Q: What is the target here?

A: It is the C-terminal domain of DnaA, the chromosomal replication initiator protein, from a Pseudonocardiales bacterium. DnaA starts bacterial chromosome replication by binding DNA at the origin, and this domain does the DNA recognition.

Q: These are the two chains at the start. Where do they meet?
Target: MSNSSSPYAPRRRLRSSLRQIQELVADYYALGPGELLGRSRTRELSAARHLAIYLAHEITGASLRALGEAFQRDHTTVLYALRRVSADLGRDPCAVAALETLRRQLETAQQPSEENQLVQLHPMEGGS
Starting binder, 63 residues: PLHVSEDDFRAMAALVGESDARRILRPHAEMVAEGEDEDDIRPFEQFVRDLVREGRELMRARQ

Here is the predicted structure of the unmutated complex.
Amino acid sequence: MSNSSSPYAPRRRLRSSLRQIQELVADYYALGPGELLGRSRTRELSAARHLAIYLAHEITGASLRALGEAFQRDHTTVLYALRRVSADLGRDPCAVAALETLRRQLETAQQPSEENQLVQLHPMEGGS
Amino acid sequence: PLHVSEDDFRAMAALVGESDARRILRPHAEMVAEGEDEDDIRPFEQFVRDLVREGRELMRARQ
Repeated sequence: MSNSSSPYAPRRRLRSSLRQIQELVADYYALGPGELLGRSRTRELSAARHLAIYLAHEITGASLRALGEAFQRDHTTVLYALRRVSADLGRDPCAVAALETLRRQLETAQQPSEENQLVQLHPMEGGS
Repeated sequence: PLHVSEDDFRAMAALVGESDARRILRPHAEMVAEGEDEDDIRPFEQFVRDLVREGRELMRARQ
């Protein structure tokens, strides 16, 4: 059995990817440090957490338990979040738009070779 | 409030495992006891019903 001799170190990349997604979503919703992982349950904060979990699962394919560890939640709470967002995407255009925006921002952040000229020289702020 | 029969529980357990089925069902009692808004409770109850239905489908597909 290969002892994690895959070309990558998946557990380290997974943790780094999950943290990147958490930071991206926190920035999108203008959340303070640690609010995404905290215990506060306002309706807006719960929705942001559910969407962050959904995006993390979509991008990384991480198990429910790995997502639970990353989001400091029970893995069955992660399962609920995934199902709840899937249902919301079928009927809430704001949820769809937020997810699409976050997907694009994450893809741009994960492909630095294409951003070397688009971002740094534009005077308008709308950089990606 | 949501009532999960023994057969419903077995269907959930076939899909997600017995321990996780119990973990899923516990929050409902807490939501009700804490008087959470029906608009927050109802999506959770639908989630449970969906798991029961999917578990029953899984069990029927086997035999």

A: On a strongly basic face of the target. Loop residues R39, R41 and D74 and helix residues R43, S46, H50, H75, T76, T77, L79, Y80, R83 and R84 form the site. In the starting model, binder acids pair with target arginines: E36 with R41, D37 and D40 with R43, E54 with R83. Binder R23 pairs with target D74, and D20 hydrogen-bonds to H75. Binder I24 sits against T76, P43 against R84, F44 against Y80, and F47 against L79, Y80 and R83.

Q: How are the swaps judged?

A: By computation alone: the structures and the binding changes are both modelled, and nothing is measured at the bench. Each round starts from the incumbent, the best design so far.

Q: Round 1 is E36K/F44Y/D50I/L51F. How does it fare?

A: It is predicted to diminish binding severely, so the start stays the incumbent. The model no longer places the binder reliably, so the new contacts can't be read. One likely problem is K36, which puts a positive charge where E36 paired with target R41. Y44 keeps an aromatic ring for Y80, while D50 and L51 only graze R83 to begin with.

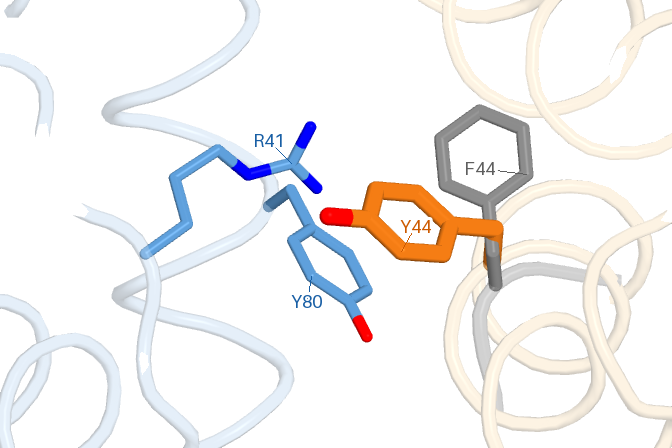
Binder F44 (gray) and its replacement Y44 (orange), laid onto the earlier pose, with target residues R41 and Y80 in blue. Throughout, dashed lines are the polar contacts of just the one model drawn; the description keeps to bonds found in a majority of the models.

Q: Round 2 takes the same incumbent and makes D20T/R23Q/E36N/D37E.

A: Predicted binding is sharply reduced, and the incumbent stands. Three charged binder side chains become neutral: D20, which contacts target H75 and T76; R23, paired with D74; and E36, paired with R41. Lost charge pairing probably contributes. D37E keeps its charge, and the round can't say how much each swap matters.

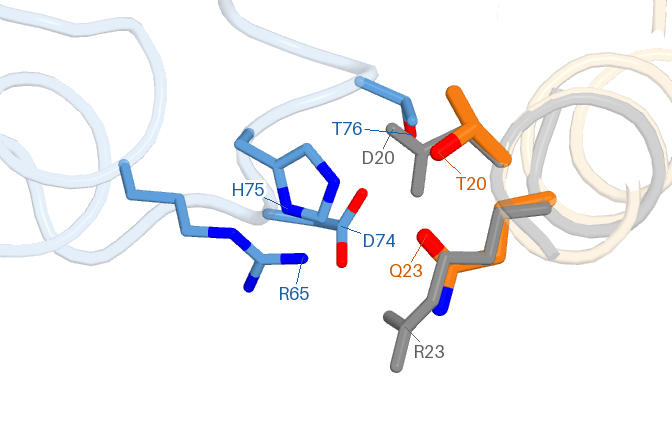
Binder swaps D20T and R23Q, laid onto the earlier pose, near target residues R65, D74, H75 and T76.

Q: Round 3 is F47E/E54F, an acid and an aromatic trading places.

A: The pair is predicted to be strongly deleterious, and it is dropped. Binder F47 lies against target L79, Y80 and R83, while E54 pairs with R83. The exchange probably fails because it puts a charge in a greasy contact and removes the acid that answers an arginine. No dependable pose remains to show more.

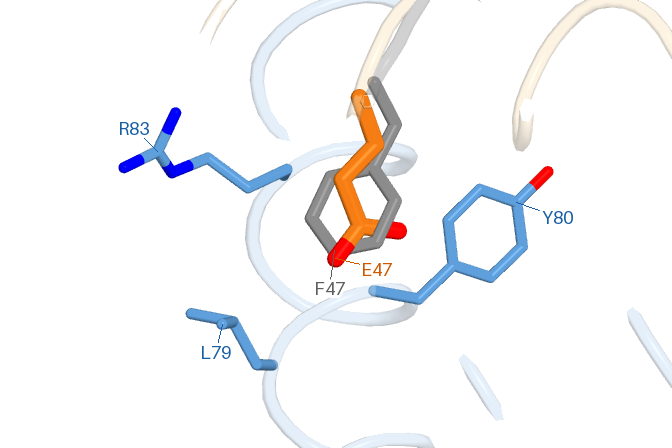
Binder swap F47E, laid onto the earlier pose, near target residues L79, Y80 and R83.

Q: Round 4 tries E36I/P43A/F44R/F47Y on the unchanged incumbent.

A: Predicted binding falls steeply, so nothing is carried forward. F44R is a plausible culprit: it trades the ring against target Y80 for a positive charge on an already basic surface. E36I also gives up the salt bridge to R41. P43A trims the contact with R84, and F47Y is a milder change, but none is tested separately.

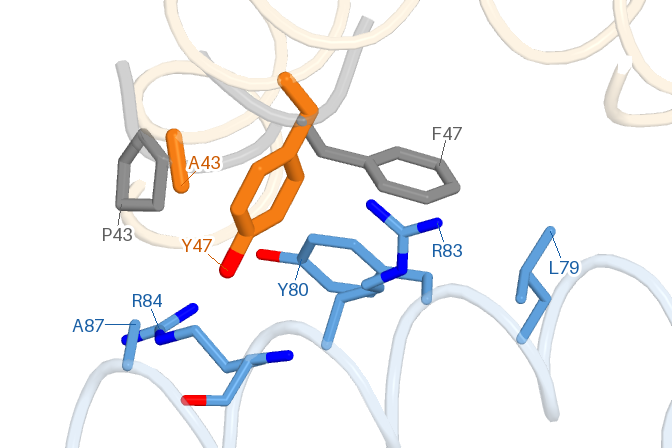
Binder swaps F47Y and P43A, laid onto the earlier pose, near target residues L79, Y80, R83, R84 and A87.

Q: Round 5 is smaller: D20E/F44K.

A: Even so, it is predicted to diminish binding by a wide margin, and the incumbent holds. D20E keeps the negative charge near target H75 and T76 on a longer side chain. F44K replaces the aromatic partner of Y80 with a positive charge, which likely suits this arginine-rich face poorly. The two effects can't be separated.

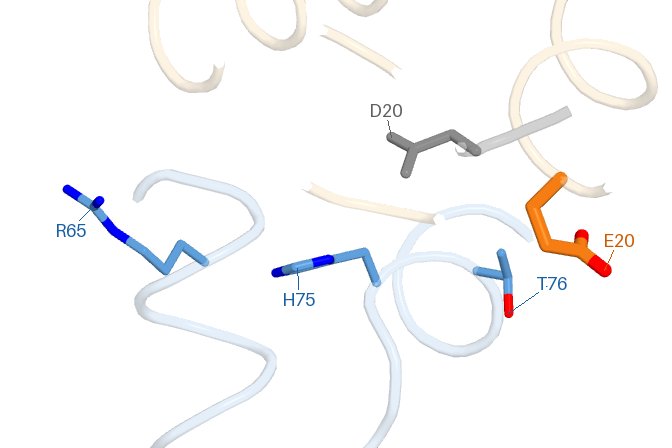
Binder swap D20E near target residues R65, H75 and T76.

Q: Round 6 makes I24L/E36D/P43R/F44L.

A: Predicted to be heavily deleterious, it leaves the incumbent in place. P43R sets a positive charge where P43 touched target R84, so repulsion is a reasonable suspicion. F44L keeps grease but loses the ring facing Y80. I24L, near T76, and E36D, near R41, preserve the general chemistry, yet this combination has no trustworthy placement.

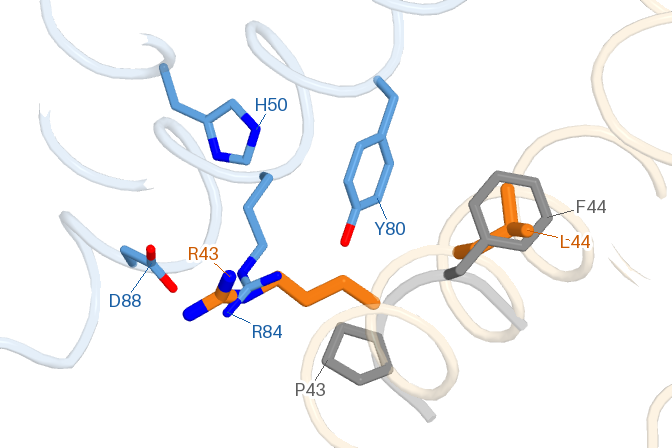
Binder swaps P43R and F44L, laid onto the earlier pose, near target residues H50, Y80, R84 and D88.

Q: Round 7 is R23N/F44V/F47V/E54Q.

A: Predicted binding drops drastically; the incumbent is kept. Both phenylalanines facing target Y80 shrink to valine, and the two salt bridges, R23 to D74 and E54 to R83, lose their charge on the binder side. Less surface and less charge pairing together probably explain the loss, without ranking the four swaps.

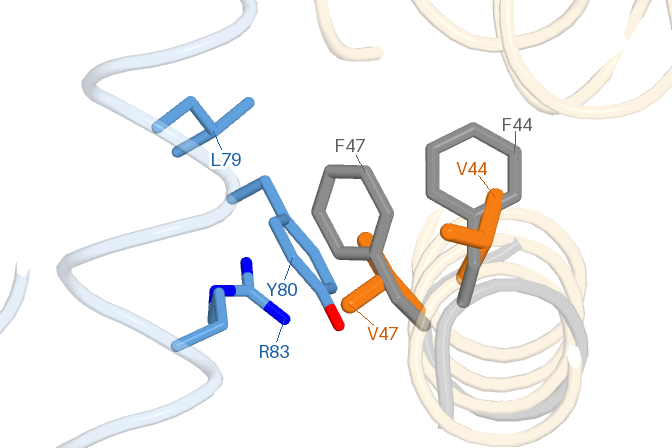
Binder swaps F47V and F44V, laid onto the earlier pose, near target residues L79, Y80 and R83.

Q: Round 8 looks conservative: I24L/F44L/L51F/E54D.

A: It is nonetheless predicted to weaken binding greatly, and it is discarded. E54D keeps the charge for target R83 but is shorter, and F44L removes the ring at Y80. I24 touches T76, and L51 has only slight contact with R83. Those facts don't fully explain so large a fall.

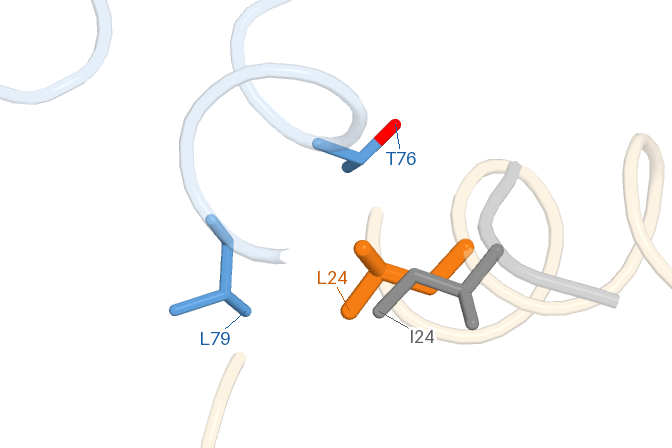
Binder swap I24L, laid onto the earlier pose, near target residues T76 and L79.

Q: Round 9 is D40Q/L51Y.

A: Predicted binding is again much reduced, and the starting design remains the incumbent. D40Q is the more telling swap, since it replaces the acid that pairs with target R43 by a neutral side chain. L51Y adds bulk and a hydroxyl near R83. Losing the charge may matter most, but the model gives no clear interface to confirm it.

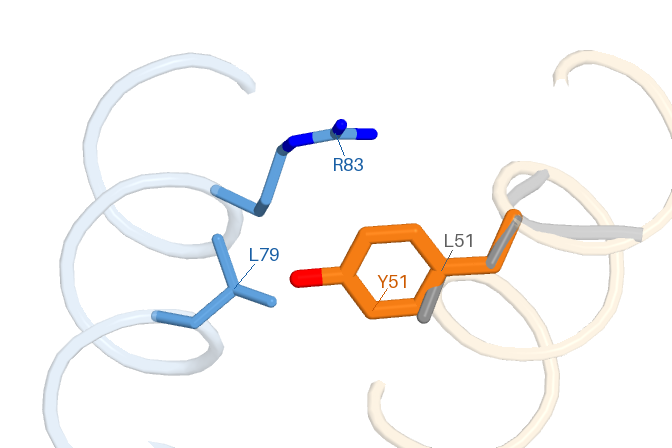
Binder swap L51Y, laid onto the earlier pose, near target residues L79 and R83.

Q: Round 10 puts in two glycines, E36G/P43G.

A: This pair is predicted to boost binding clearly, and it becomes the new incumbent. G36 gives up the salt bridge to target R41, and G43 has only light contact with Y80 and R84. Elsewhere, though, binder E34 now pairs with R41, M31 lies against R41, and D37 rests on R43. The smaller residues may let the neighbors settle better, though neither glycine is tested alone.

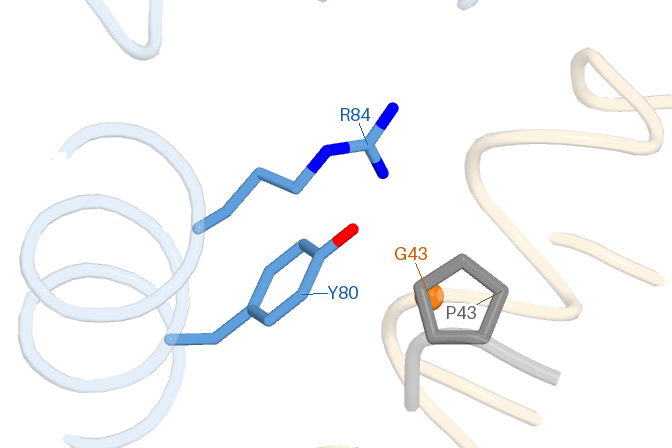
Binder swap P43G near target residues Y80 and R84.

Q: With G36 and G43 in place, round 11 tries V16D/F47V.

A: The result is predicted to be strongly deleterious, so the glycine design stays. F47V cuts down the aromatic side chain that covers target L79, Y80 and R83. V16D puts a charge near L79, where V16 made only a faint contact. Both swaps reduce greasy character beside L79, a likely reason for the loss.

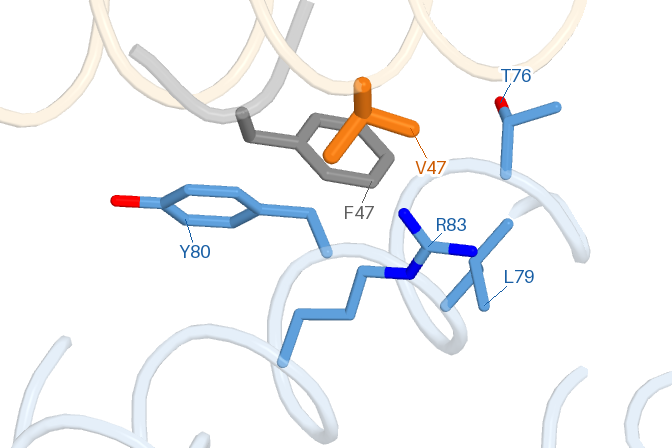
Binder swap F47V near target residues T76, L79, Y80 and R83.

Q: Round 12 is D20E/D37E/F44I/F47L.

A: Predicted binding collapses, and the incumbent is unchanged. The two acids stay acidic but lengthen: D20 contacts target H75 and T76, while D37 touches R43 and shares a backbone hydrogen bond with R41. F44I and F47L both remove rings around Y80. Losing that aromatic surface is a fair guess at the cause, not an isolated one.

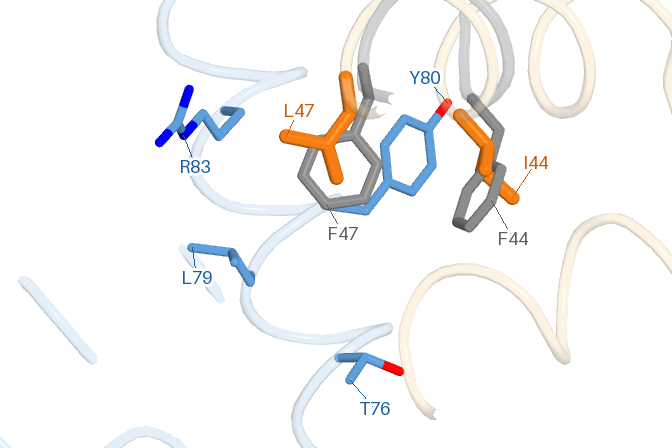
Binder swaps F47L and F44I, laid onto the earlier pose, near target residues T76, L79, Y80 and R83.

Q: Round 13 changes R23E/M31F/D37S/F44W.

A: It is predicted to diminish binding, though less drastically than round 12, and it isn't kept. Here the new contacts can be read. F31 still lies against target R41 and W44 against Y80. But E23 now sits near D74, a like charge that probably repels, S37 has no lasting contact, and binder D39 loses its salt bridge to R84.

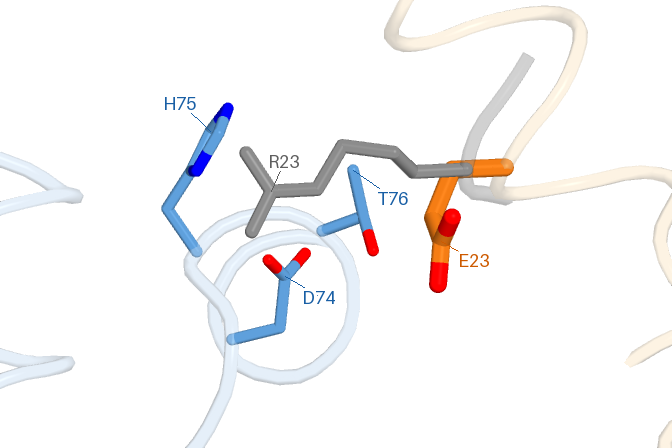
Binder swap R23E near target residues D74, H75 and T76.

Q: Round 14 is R23K/D40S.

A: Predicted binding is plainly reduced, and the incumbent survives. K23 keeps the salt bridge to target D74, so suspicion falls on D40S. In the incumbent, D40 hydrogen-bonds to Y80 and pairs with R84; S40 has only light contact with both, and it carries no charge. Contacts from binder M31 and E34 to R41, and from D37 to R43, vanish too.

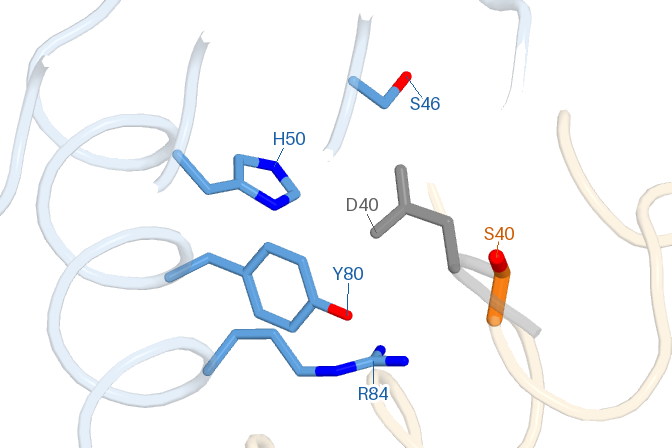
Binder swap D40S near target residues S46, H50, Y80 and R84.

Q: Round 15 is E30K/D39E.

A: The two together are predicted to be severely deleterious and go no further. E30 pairs with target R41 in the incumbent, so K30 reverses the charge and probably repels it. D39E keeps the negative charge that pairs with R84, on a longer side chain. Its share of the damage is unknown.

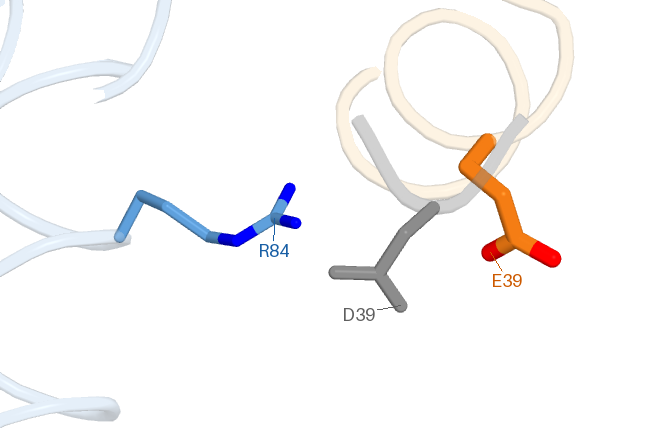
Binder swap D39E near target residue R84.

Q: Round 16 makes F47Y/E54R.

A: Predicted binding is cut deeply, with the incumbent retained. E54R sets an arginine where an acid paired with target R83, so like charges likely clash. F47Y keeps the ring near L79, Y80 and R83 but adds a polar hydroxyl; whether that hurts by itself remains open.

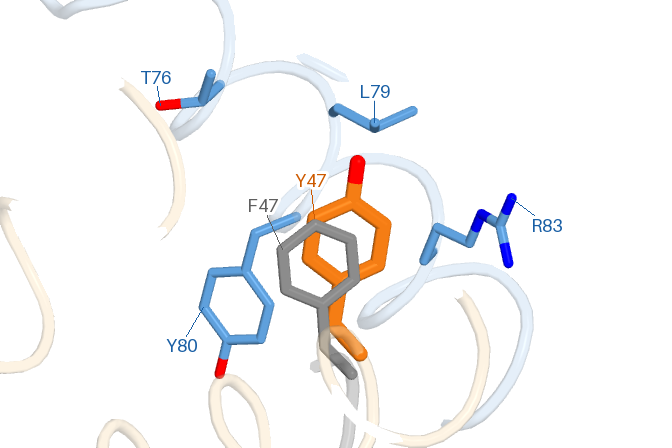
Binder swap F47Y, laid onto the earlier pose, near target residues T76, L79, Y80 and R83.

Q: Round 17 is I24M/D37M/F44L/E54Q.

A: It is predicted to impair binding badly, and the incumbent stays. D37M and E54Q each remove a negative charge, one near target R43 and one paired with R83, which is probably costly on a basic face. F44L drops the ring at Y80, and I24M alters the contact with T76.

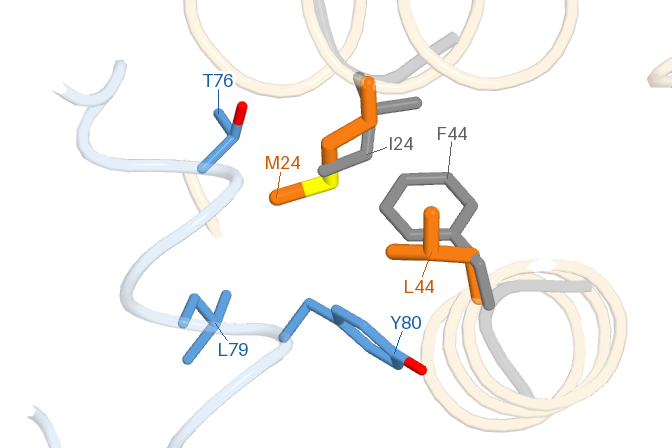
Binder swaps I24M and F44L, laid onto the earlier pose, near target residues T76, L79 and Y80.

Q: Round 18 is A14D/I24V/P27N/F44Y.

A: The set is predicted to be clearly beneficial, and all four swaps join the glycines in a new incumbent. N27 hydrogen-bonds to target D74, T76 and T77, where P27 only brushed the threonines; a polar side chain plausibly suits that patch. V24 still covers T76, and Y44 stays against Y80, adding a hydrogen bond from its backbone, not its hydroxyl. D14 has no lasting contact. R23 now touches D74 without the salt bridge, and M31 leaves R41. Credit can't be divided among the four.

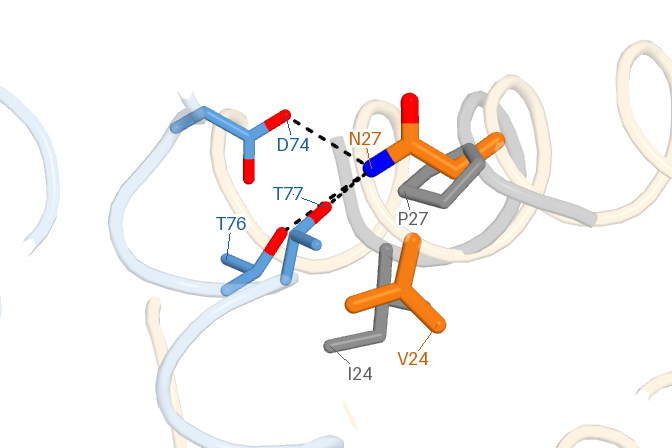
Binder swaps P27N and I24V near target residues D74, T76 and T77.

Q: Which design finishes best?

A: The round 18 design, carrying A14D/I24V/P27N/E36G/P43G/F44Y. Its predicted binding is far stronger than the start's, and its modelled interface is confident.
Final binder: PLHVSEDDFRAMADLVGESDARRVLRNHAEMVAEGGDEDDIRGYEQFVRDLVREGRELMRARQ

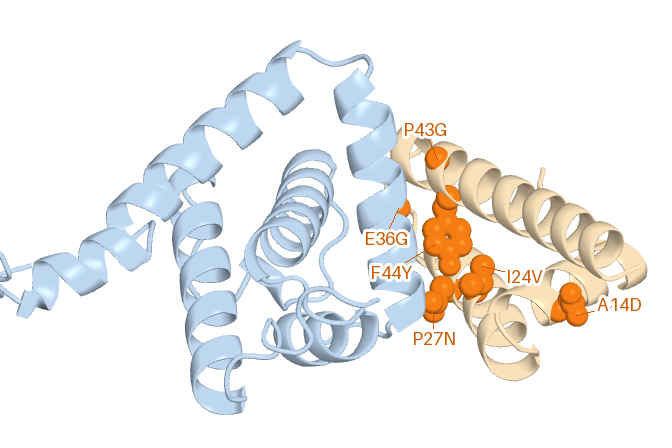
The whole final complex, with the target in pale blue, the binder in pale orange and the side chains that differ from the start as orange spheres.

Q: So what does this target want from a binder?

A: Above all, the predictions favor acids facing its arginines. In the final model, binder E34 pairs with R39 and R41, D39 and D40 with R84, and E54 with R83, while D37 rests on R43. Neutral or basic replacements at 37, 40 and 54 appear only in losing rounds. Even charge-keeping changes at 37, 39 and 54 do, always with other swaps. Position 36 is the exception: glycine there, together with G43, accompanies a gain.

Around Y80 and L79, the predictions favor aromatic side chains. F47 is best left alone, as E, Y, V and L all sit in losing sets. At 44, tyrosine is in the final design, though it also appears in failing round 1; aliphatic and basic choices there never win.

Near D74 and the threonines, they favor D20, R23, a compact V24 and a polar N27. An acid at 23 looks unwise beside D74.

What to avoid, then, is added positive charge against the arginines, lost acids, and shrunken aromatics at Y80. Since every round combines swaps, these are well-supported leanings rather than proven single effects.